Engineer: A tyrosine sits on one strand of this site, its ring able to pack and its hydroxyl to hydrogen bond. The target is a bacterial DUF5655 domain-containing protein, and the binder is a nanobody, numbered sequentially rather than by an antibody scheme.

Target: MDINSFLNELLHELSQLDFIDRVDFHLEIITIKGRVFLKKELYFLEIYYNEQTGTTAFALIENRKRIWGIDYDNVKEWHEHPIENPEIHKAITNKSISEVLKELQKIYDSL

Starting nanobody: QVQLQESGGGLVQPGGSLRLSCAASGTGYISDEMGWYRQAPGKERELVASITFDSFISYAESVEGRFTISRDNVKNTLYLQMNSLKPEDTAMYYCRDQVKGSWGQGTQVTVSS

Predicted starting complex, target first:
């Protein structure tokens, strides 16, 4: 997926959520990086995408620590850092942006 | 143009430690996504550790718990701390800038009893 298609899908899915405060994204030639600030102000979602490597990262951050995440990289492929134990890499199937944000919604509701 | 130069390789006994460094030269700096690769004789080059920003870190299962990737943005340097080294870690180690696609020249790590 090119970075423009990724960003367009991401922004579309984010616009449908009612707990997003603001977004701050930066595009470079082949990468997207940024933060999605949540209405619970202790939290933001950190996002990274590289269209060349396919590296994809969604990390929920509380006080400079990742408390949950869903990532893809060429080493581990798709994996989750579950909220009950963020230090582990739990292998998962491929996730869409929509599926990741649905999981974020569930987590957000219990924060 | 950014050139990457690895250092810190050498000969070490099993159970030993080494710290590899990868520095950018010229007017450039290392990108947000960086990786350490290794290539053992007769094998393909493999990605063993990845870091994006200072938050998204991943390790190959064969090195997890023993290797630590880190970066210093002031010194513009990528690091790989390798502990509890095993003979199977013997390889040429390369850093790669995953945004620019540039490679270092490699540093040899040899683990032998």
């Amino acid at each position: 997926m090119d970075i423009n298609s990724f960003l367009n899908e991401l922004l579309h899915e984010l616009s449908q959520l009612d707990f997003i405060d603001r977004v701050d994204f930066h595009l470079e030639i082949i990468t997207i990086k940024g933060r999605v600030f949540l209405k619970k102000e202790l939290y933001f979602l950190e996002i990274y995408y590289n269209e060349q490597t396919g590296t994809t990262a969604f990390a929920l951050i509380e006080n400079r620590k990742r408390i949950w995440g869903i990532d893809y990289d060429n080493v581990k492929e798709w994996h989750e850092h579950p909220i009950e134990n963020p230090e582990i890499h739990k292998a998962i199937t491929n996730k869409s942006i929509s599926e990741v944000l649905k999981e974020l919604q569930k987590i957000y509701d219990s924060l | 143009q950014v050139q990457l130069q690895e250092s810190g390789g050498g000969l070490v006994q099993p159970g030993g430690s080494l710290r590899l460094s990868c520095a950018a030269s010229g007017t450039g700096y290392i990108s947000d996504e960086m990786g350490w690769y290794r290539q053992a004789p007769g094998k393909e080059r493999e990605l063993v550790a990845s870091i994006t920003f200072d938050s998204f870190i991943s390790y190959a299962e064969s090195v997890e718990g023993r290797f630590t990737i880190s970066r210093d943005n002031v010194k513009n340097t990528l690091y790989l701390q390798m502990n509890s080294l095993k003979p199977e870690d013997t390889a040429m180690y390369y850093c790669r800038d995953q945004v620019k696609g540039s490679w270092g020249q490699g540093t040899q790590v040899t683990v032998s009893s």

Analyst: Every structure and outcome here is computed, and none is measured. The starting nanobody has no reliable placement on the target.

Engineer: What does Gln98Leu do in the nanobody's CDR3?

Analyst: Predicted affinity decreases. Neither version docks convincingly, so contacts cannot explain why, and the starting design stays.

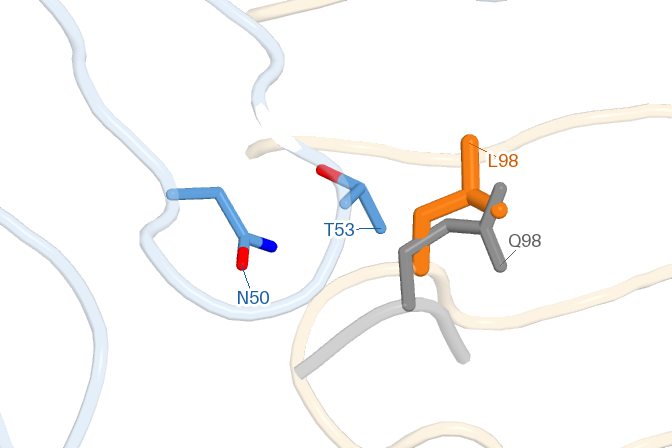
Gln98Leu near target Asn50 and Thr53, with the old side chain gray, the new one orange and target residues blue. The close-ups each come from a single predicted structure, whose polar contacts are dashed; the text counts only contacts that most of the models share.

Engineer: And Ile57Leu, in CDR2?

Analyst: The modelled interface deteriorates against the start. The side chain's branch moves one carbon outward, but with no dependable pose the cause is unclear.

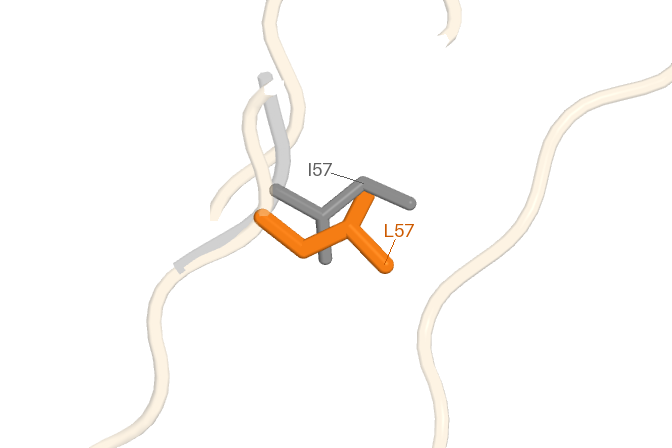
Ile57Leu, with no target residue close enough to draw.

Engineer: What about Glu33Asp in CDR1 together with Ser55Asp in CDR2?

Analyst: The pair decreases predicted affinity. One shortens an acid and the other adds one, but the placement remains uncertain and neither can be blamed alone.

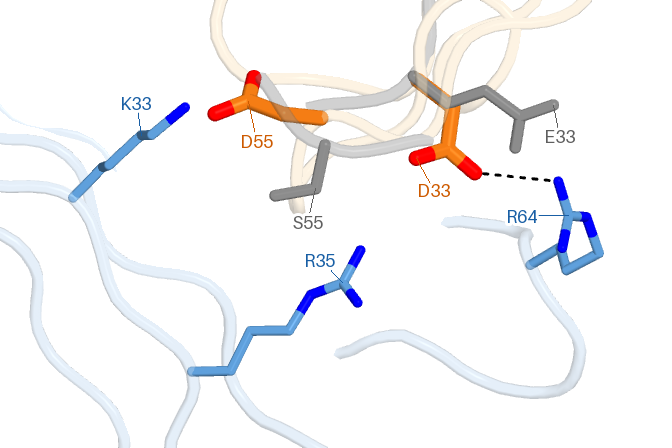
Glu33Asp and Ser55Asp near target Lys33, Arg35 and Arg64, with the old binder laid onto the new pose.

Engineer: How does Ser55His fare?

Analyst: Here the modelled interface also deteriorates. Histidine is bulkier than serine, but there are no trustworthy contacts to interpret. The start remains the best design so far.

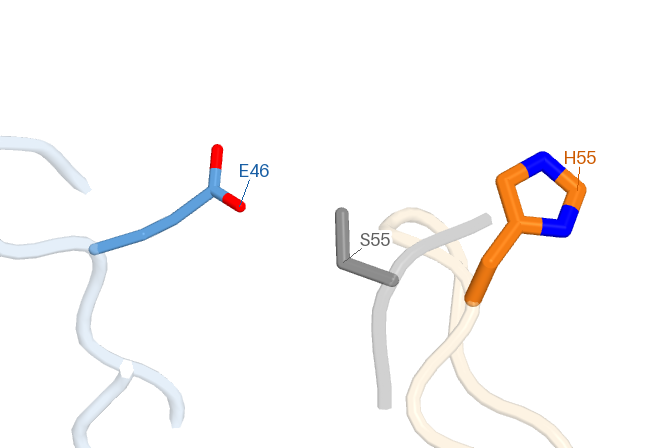
Ser55His beside target Glu46.

Engineer: What happens with Ser58Asp, in CDR2?

Analyst: Predicted affinity increases greatly, and the nanobody takes up a well-defined pose. Its Asp58 forms salt bridges with target Arg66 and Lys76, hydrogen bonds to His81 and His89, and rests against Lys76 and His89. These basic and polar partners probably suit a carboxylate well enough to outweigh the target's nearby Asp71 and Asp73. The mutation is carried forward.

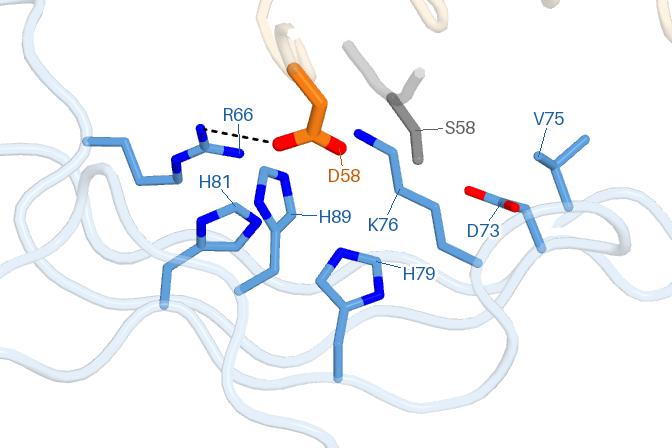
Ser58Asp among target Arg66, Lys76, His81 and His89.

Engineer: On that background, what do Thr52Ile and Ser55Lys do together in CDR2?

Analyst: The modelled interface improves, and both are kept. Ile52 lies against target Tyr48 as threonine did, offering a more hydrophobic surface. Lys55 trades serine's hydrogen bond to target Glu46 for packing against it, and sits near the like-charged Arg35. Nanobody Phe56 loses contact with target Phe58. Better packing may explain the gain, but neither mutation can be credited separately.

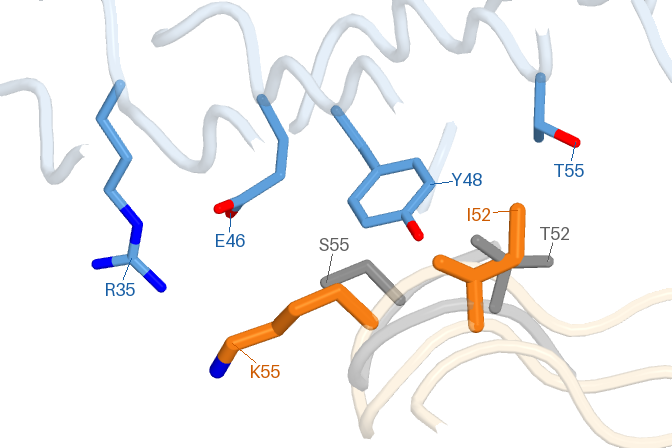
Thr52Ile and Ser55Lys with target Arg35, Glu46, Tyr48 and Thr55.

Engineer: What about Phe56Tyr, in the same loop?

Analyst: There is a large decrease in predicted affinity. Phenylalanine nestles against target Glu46, Ile47, Tyr48, Ala57 and Ala59, whereas the tyrosine design has no reliable pose. That pocket may lack room or a partner for the added hydroxyl. Phe56 stays.

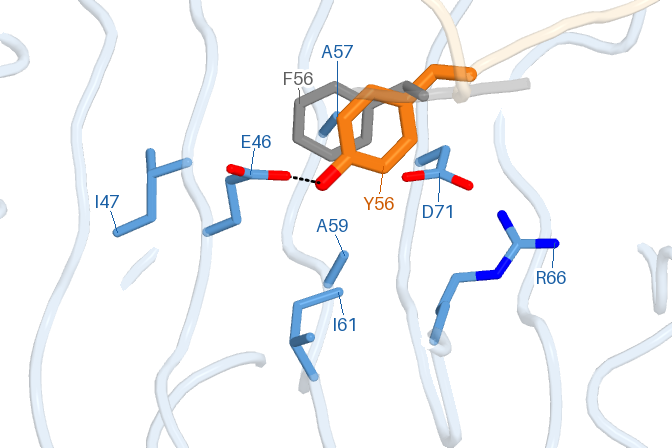
Phe56Tyr with target Glu46, Ile47, Ala57 and Ala59.

Engineer: And Phe53Leu, also in CDR2?

Analyst: Predicted affinity increases, making this the best design so far. Leucine touches target Lys33 and Tyr48 just as phenylalanine does. The smaller hydrophobic side chain may fit more easily, though the unchanged partners don't establish that.

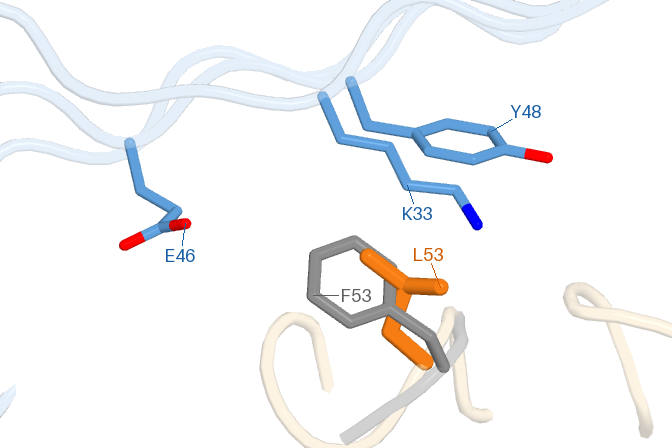
Phe53Leu with target Lys33, Glu46 and Tyr48.

Engineer: With Leu53 in place, how does Phe56Tyr do?

Analyst: The modelled interface deteriorates sharply again. Of phenylalanine's partners, tyrosine keeps only target Ala57. Nanobody Leu47 and Ser50 also lose target Lys76, and the backbone of nanobody Ile57 loses its hydrogen bond to Arg66. The hydroxyl seems to unseat the ring and its surroundings, so it is dropped.

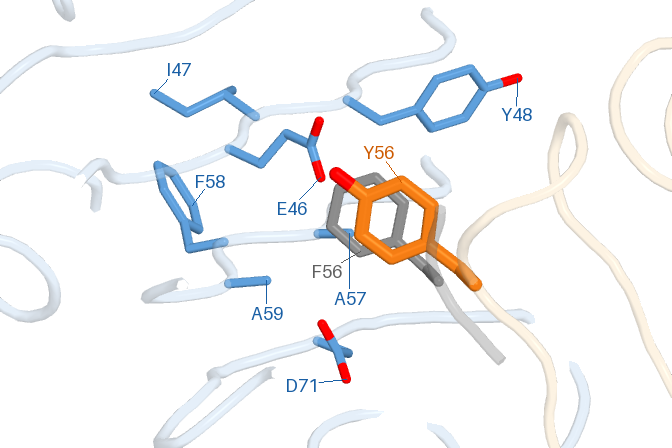
Phe56Tyr with target Glu46, Ile47, Tyr48, Ala57 and Ala59.

Engineer: What does Asp32Ser do in CDR1?

Analyst: It decreases predicted affinity substantially. Aspartate forms a salt bridge with target Lys33 and leans on Tyr48, despite lying near the acidic Glu28. Serine offers only a hydrogen bond to Tyr48. The charge pair appears to be worth more than relief from that repulsion.

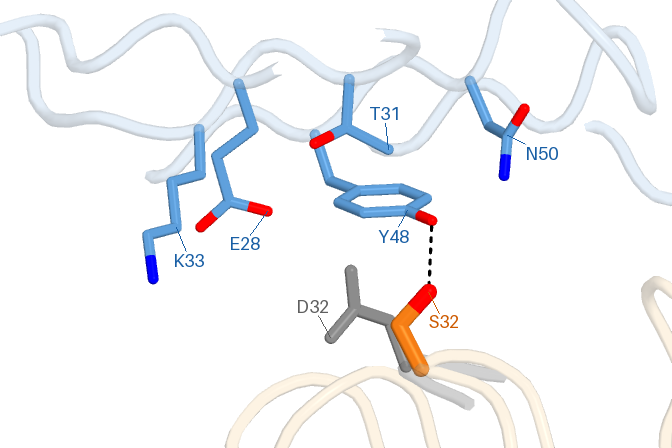
Asp32Ser with target Glu28, Lys33 and Tyr48.

Engineer: And Asp32Leu?

Analyst: The modelled interface deteriorates severely, and the pose becomes uncertain. Leucine could in principle pack against target Tyr48 but, like serine, cannot pair with Lys33. Both results suggest a need for negative charge, and Asp32 stays.

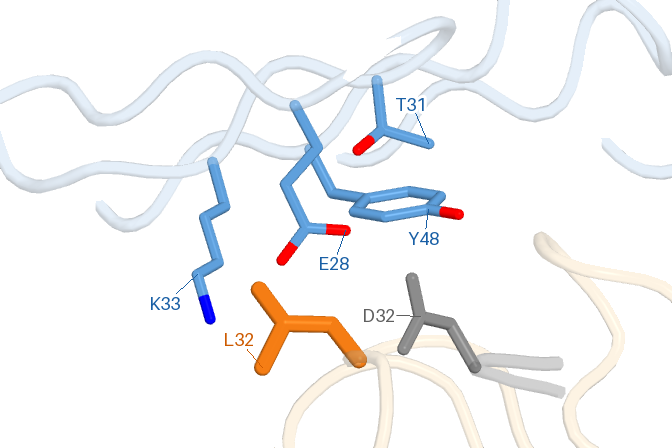
Asp32Leu with target Glu28, Thr31, Lys33 and Tyr48.

Engineer: What about its neighbor, with Glu33His?

Analyst: Predicted affinity decreases steeply against the best design so far. Glutamate hydrogen bonds to target Tyr48, Asn50, Thr53 and Thr55, and lies against Tyr48 and Thr55. With histidine, no convincing pose remains. A rigid ring probably cannot reproduce the reach and geometry of that carboxylate.

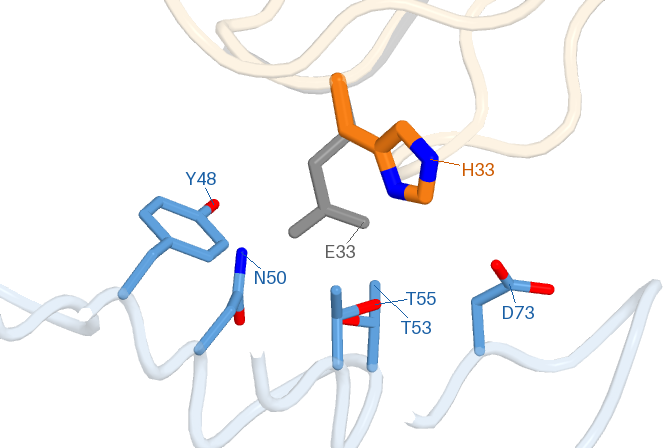
Glu33His laid onto the earlier design's pose, with target Tyr48, Asn50, Thr53 and Thr55.

Engineer: How do Ser50Gln and Asp58Leu fare together in CDR2?

Analyst: They bring a large deterioration in the modelled interface, with no dependable placement. Ser50 hydrogen bonds to target Lys76, while Asp58 pairs with Lys76 and Arg66 and hydrogen bonds to His81 and His89. Leucine can make none of those polar interactions, and glutamine may be too long to stand in for serine. Either could be responsible, and neither is kept.

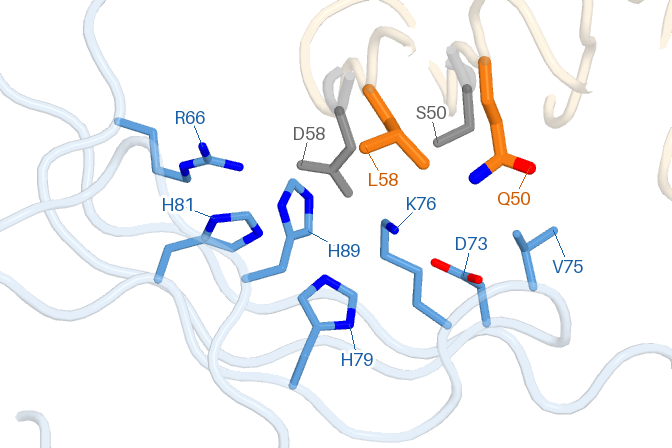
Ser50Gln and Asp58Leu with target Arg66, Lys76, His81 and His89.

Engineer: What about Ser50Thr alone?

Analyst: Predicted affinity decreases greatly. Threonine keeps a hydroxyl, yet loses the hydrogen bond to target Lys76 and finds no stable partner. Nanobody Asp58 comes near target Asp73, nanobody Asp32 stops packing against Tyr48, and nanobody Val99 against Thr53. The extra methyl may shift the fit, so Ser50 stays.

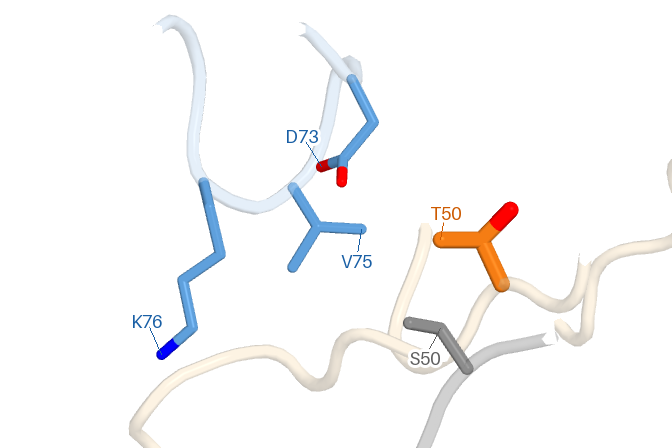
Ser50Thr with target Asp73, Val75 and Lys76.

Engineer: What does Ile57Ala do?

Analyst: The modelled interface deteriorates markedly, although the backbone hydrogen bond to target Arg66 survives. Nanobody Phe56 loses target Ile47 and Tyr48, and Val99 loses target Thr53. Nanobody Ile52 gains contact with target Thr55, while Asp58 gains a hydrogen bond to His79 but approaches Asp73. Isoleucine's branched shape may help hold CDR2 in position, which would also fit the earlier leucine result. It stays.

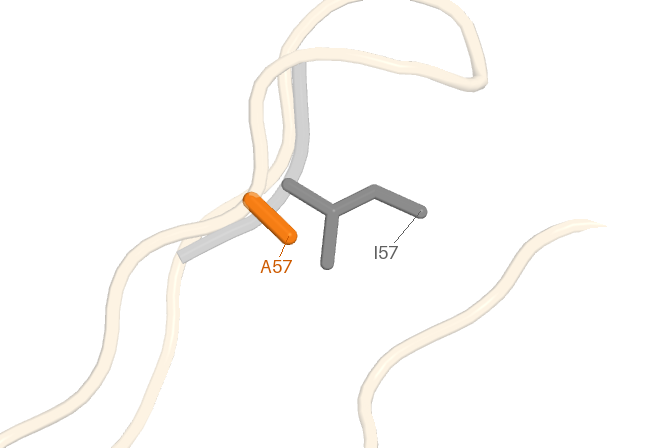
Ile57Ala, with no target residue near enough to show.

Engineer: And Leu53Gly?

Analyst: A large decrease in predicted affinity follows. Leucine covers target Lys33 and Tyr48, while glycine makes no lasting contact and may loosen the loop. With the phenylalanine result, this suggests a medium-sized hydrophobic side chain fits best, and Leu53 stays.

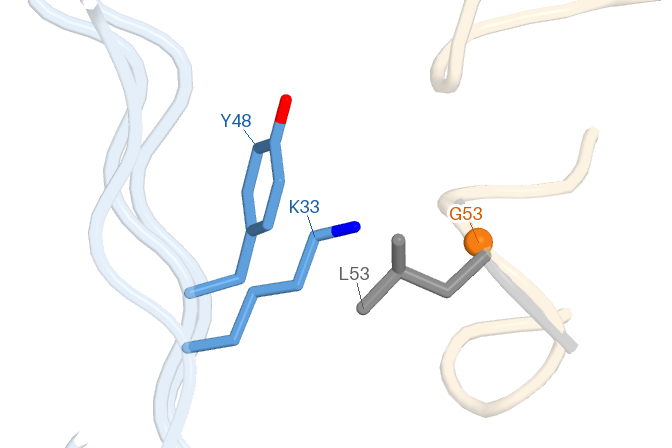
Leu53Gly with target Lys33 and Tyr48.

Engineer: What happens with Phe56Arg?

Analyst: The modelled interface deteriorates drastically, leaving no reliable pose. The ring's packing against target Glu46, Ile47, Tyr48, Ala57 and Ala59 gives way to a long, charged side chain. As with tyrosine, a polar group seems unwelcome in this pocket, and the mutation is dropped.

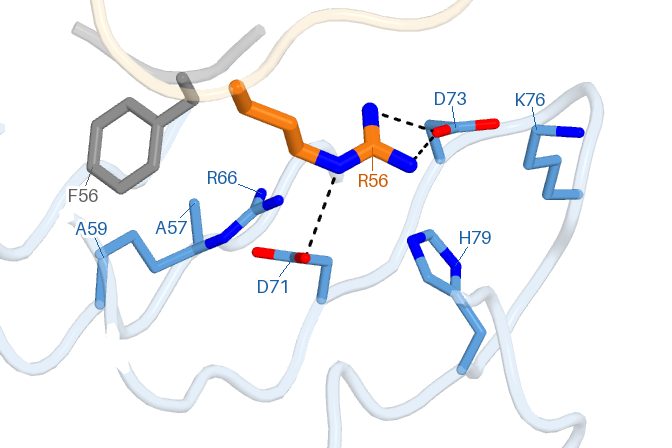
Phe56Arg with target Ala57, Ala59, Arg66 and Asp71.

Engineer: Which design is best overall?

Analyst: The one carrying Thr52Ile, Phe53Leu, Ser55Lys and Ser58Asp. Its predicted affinity is far above the start's, and its interface is modelled with confidence.

Final nanobody: QVQLQESGGGLVQPGGSLRLSCAASGTGYISDEMGWYRQAPGKERELVASIILDKFIDYAESVEGRFTISRDNVKNTLYLQMNSLKPEDTAMYYCRDQVKGSWGQGTQVTVSS

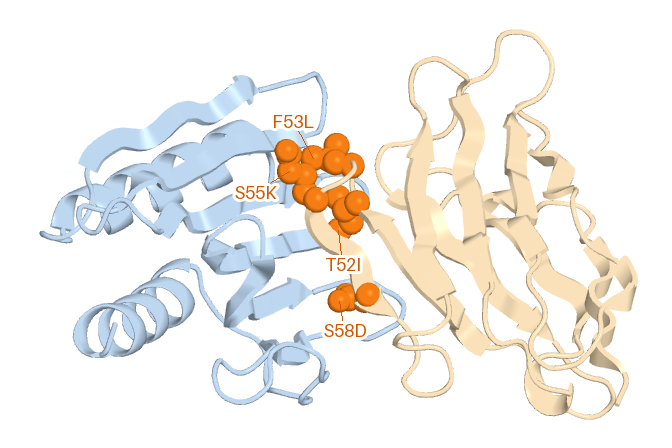
The whole final complex, with the target pale blue, the binder pale orange and side chains that differ from the start as orange spheres.

Engineer: So what does this target want from a binder?

Analyst: The predictions favor hydrophobic packing around target Tyr48, flanked by well-placed acids. On the nanobody, Asp58 meets target Arg66, Lys76, His81 and His89, Asp32 pairs with target Lys33, and Glu33 hydrogen bonds to target Tyr48, Asn50, Thr53 and Thr55. Position 56 favors phenylalanine in the pocket by target Ala57 and Ala59, and position 53 favors leucine against Lys33 and Tyr48. Small Ser50 reaches target Lys76, and Ile57 seems to support the loop. Ile52 and Lys55 are favored only as a pair.

The predictions argue against removing those acids, adding polarity at nanobody position 56, enlarging Ser50, or trimming away the side chains at 53 and 57. Nearby like charges seem tolerable where a residue has good partners, but even a conservative change can upset the modelled fit.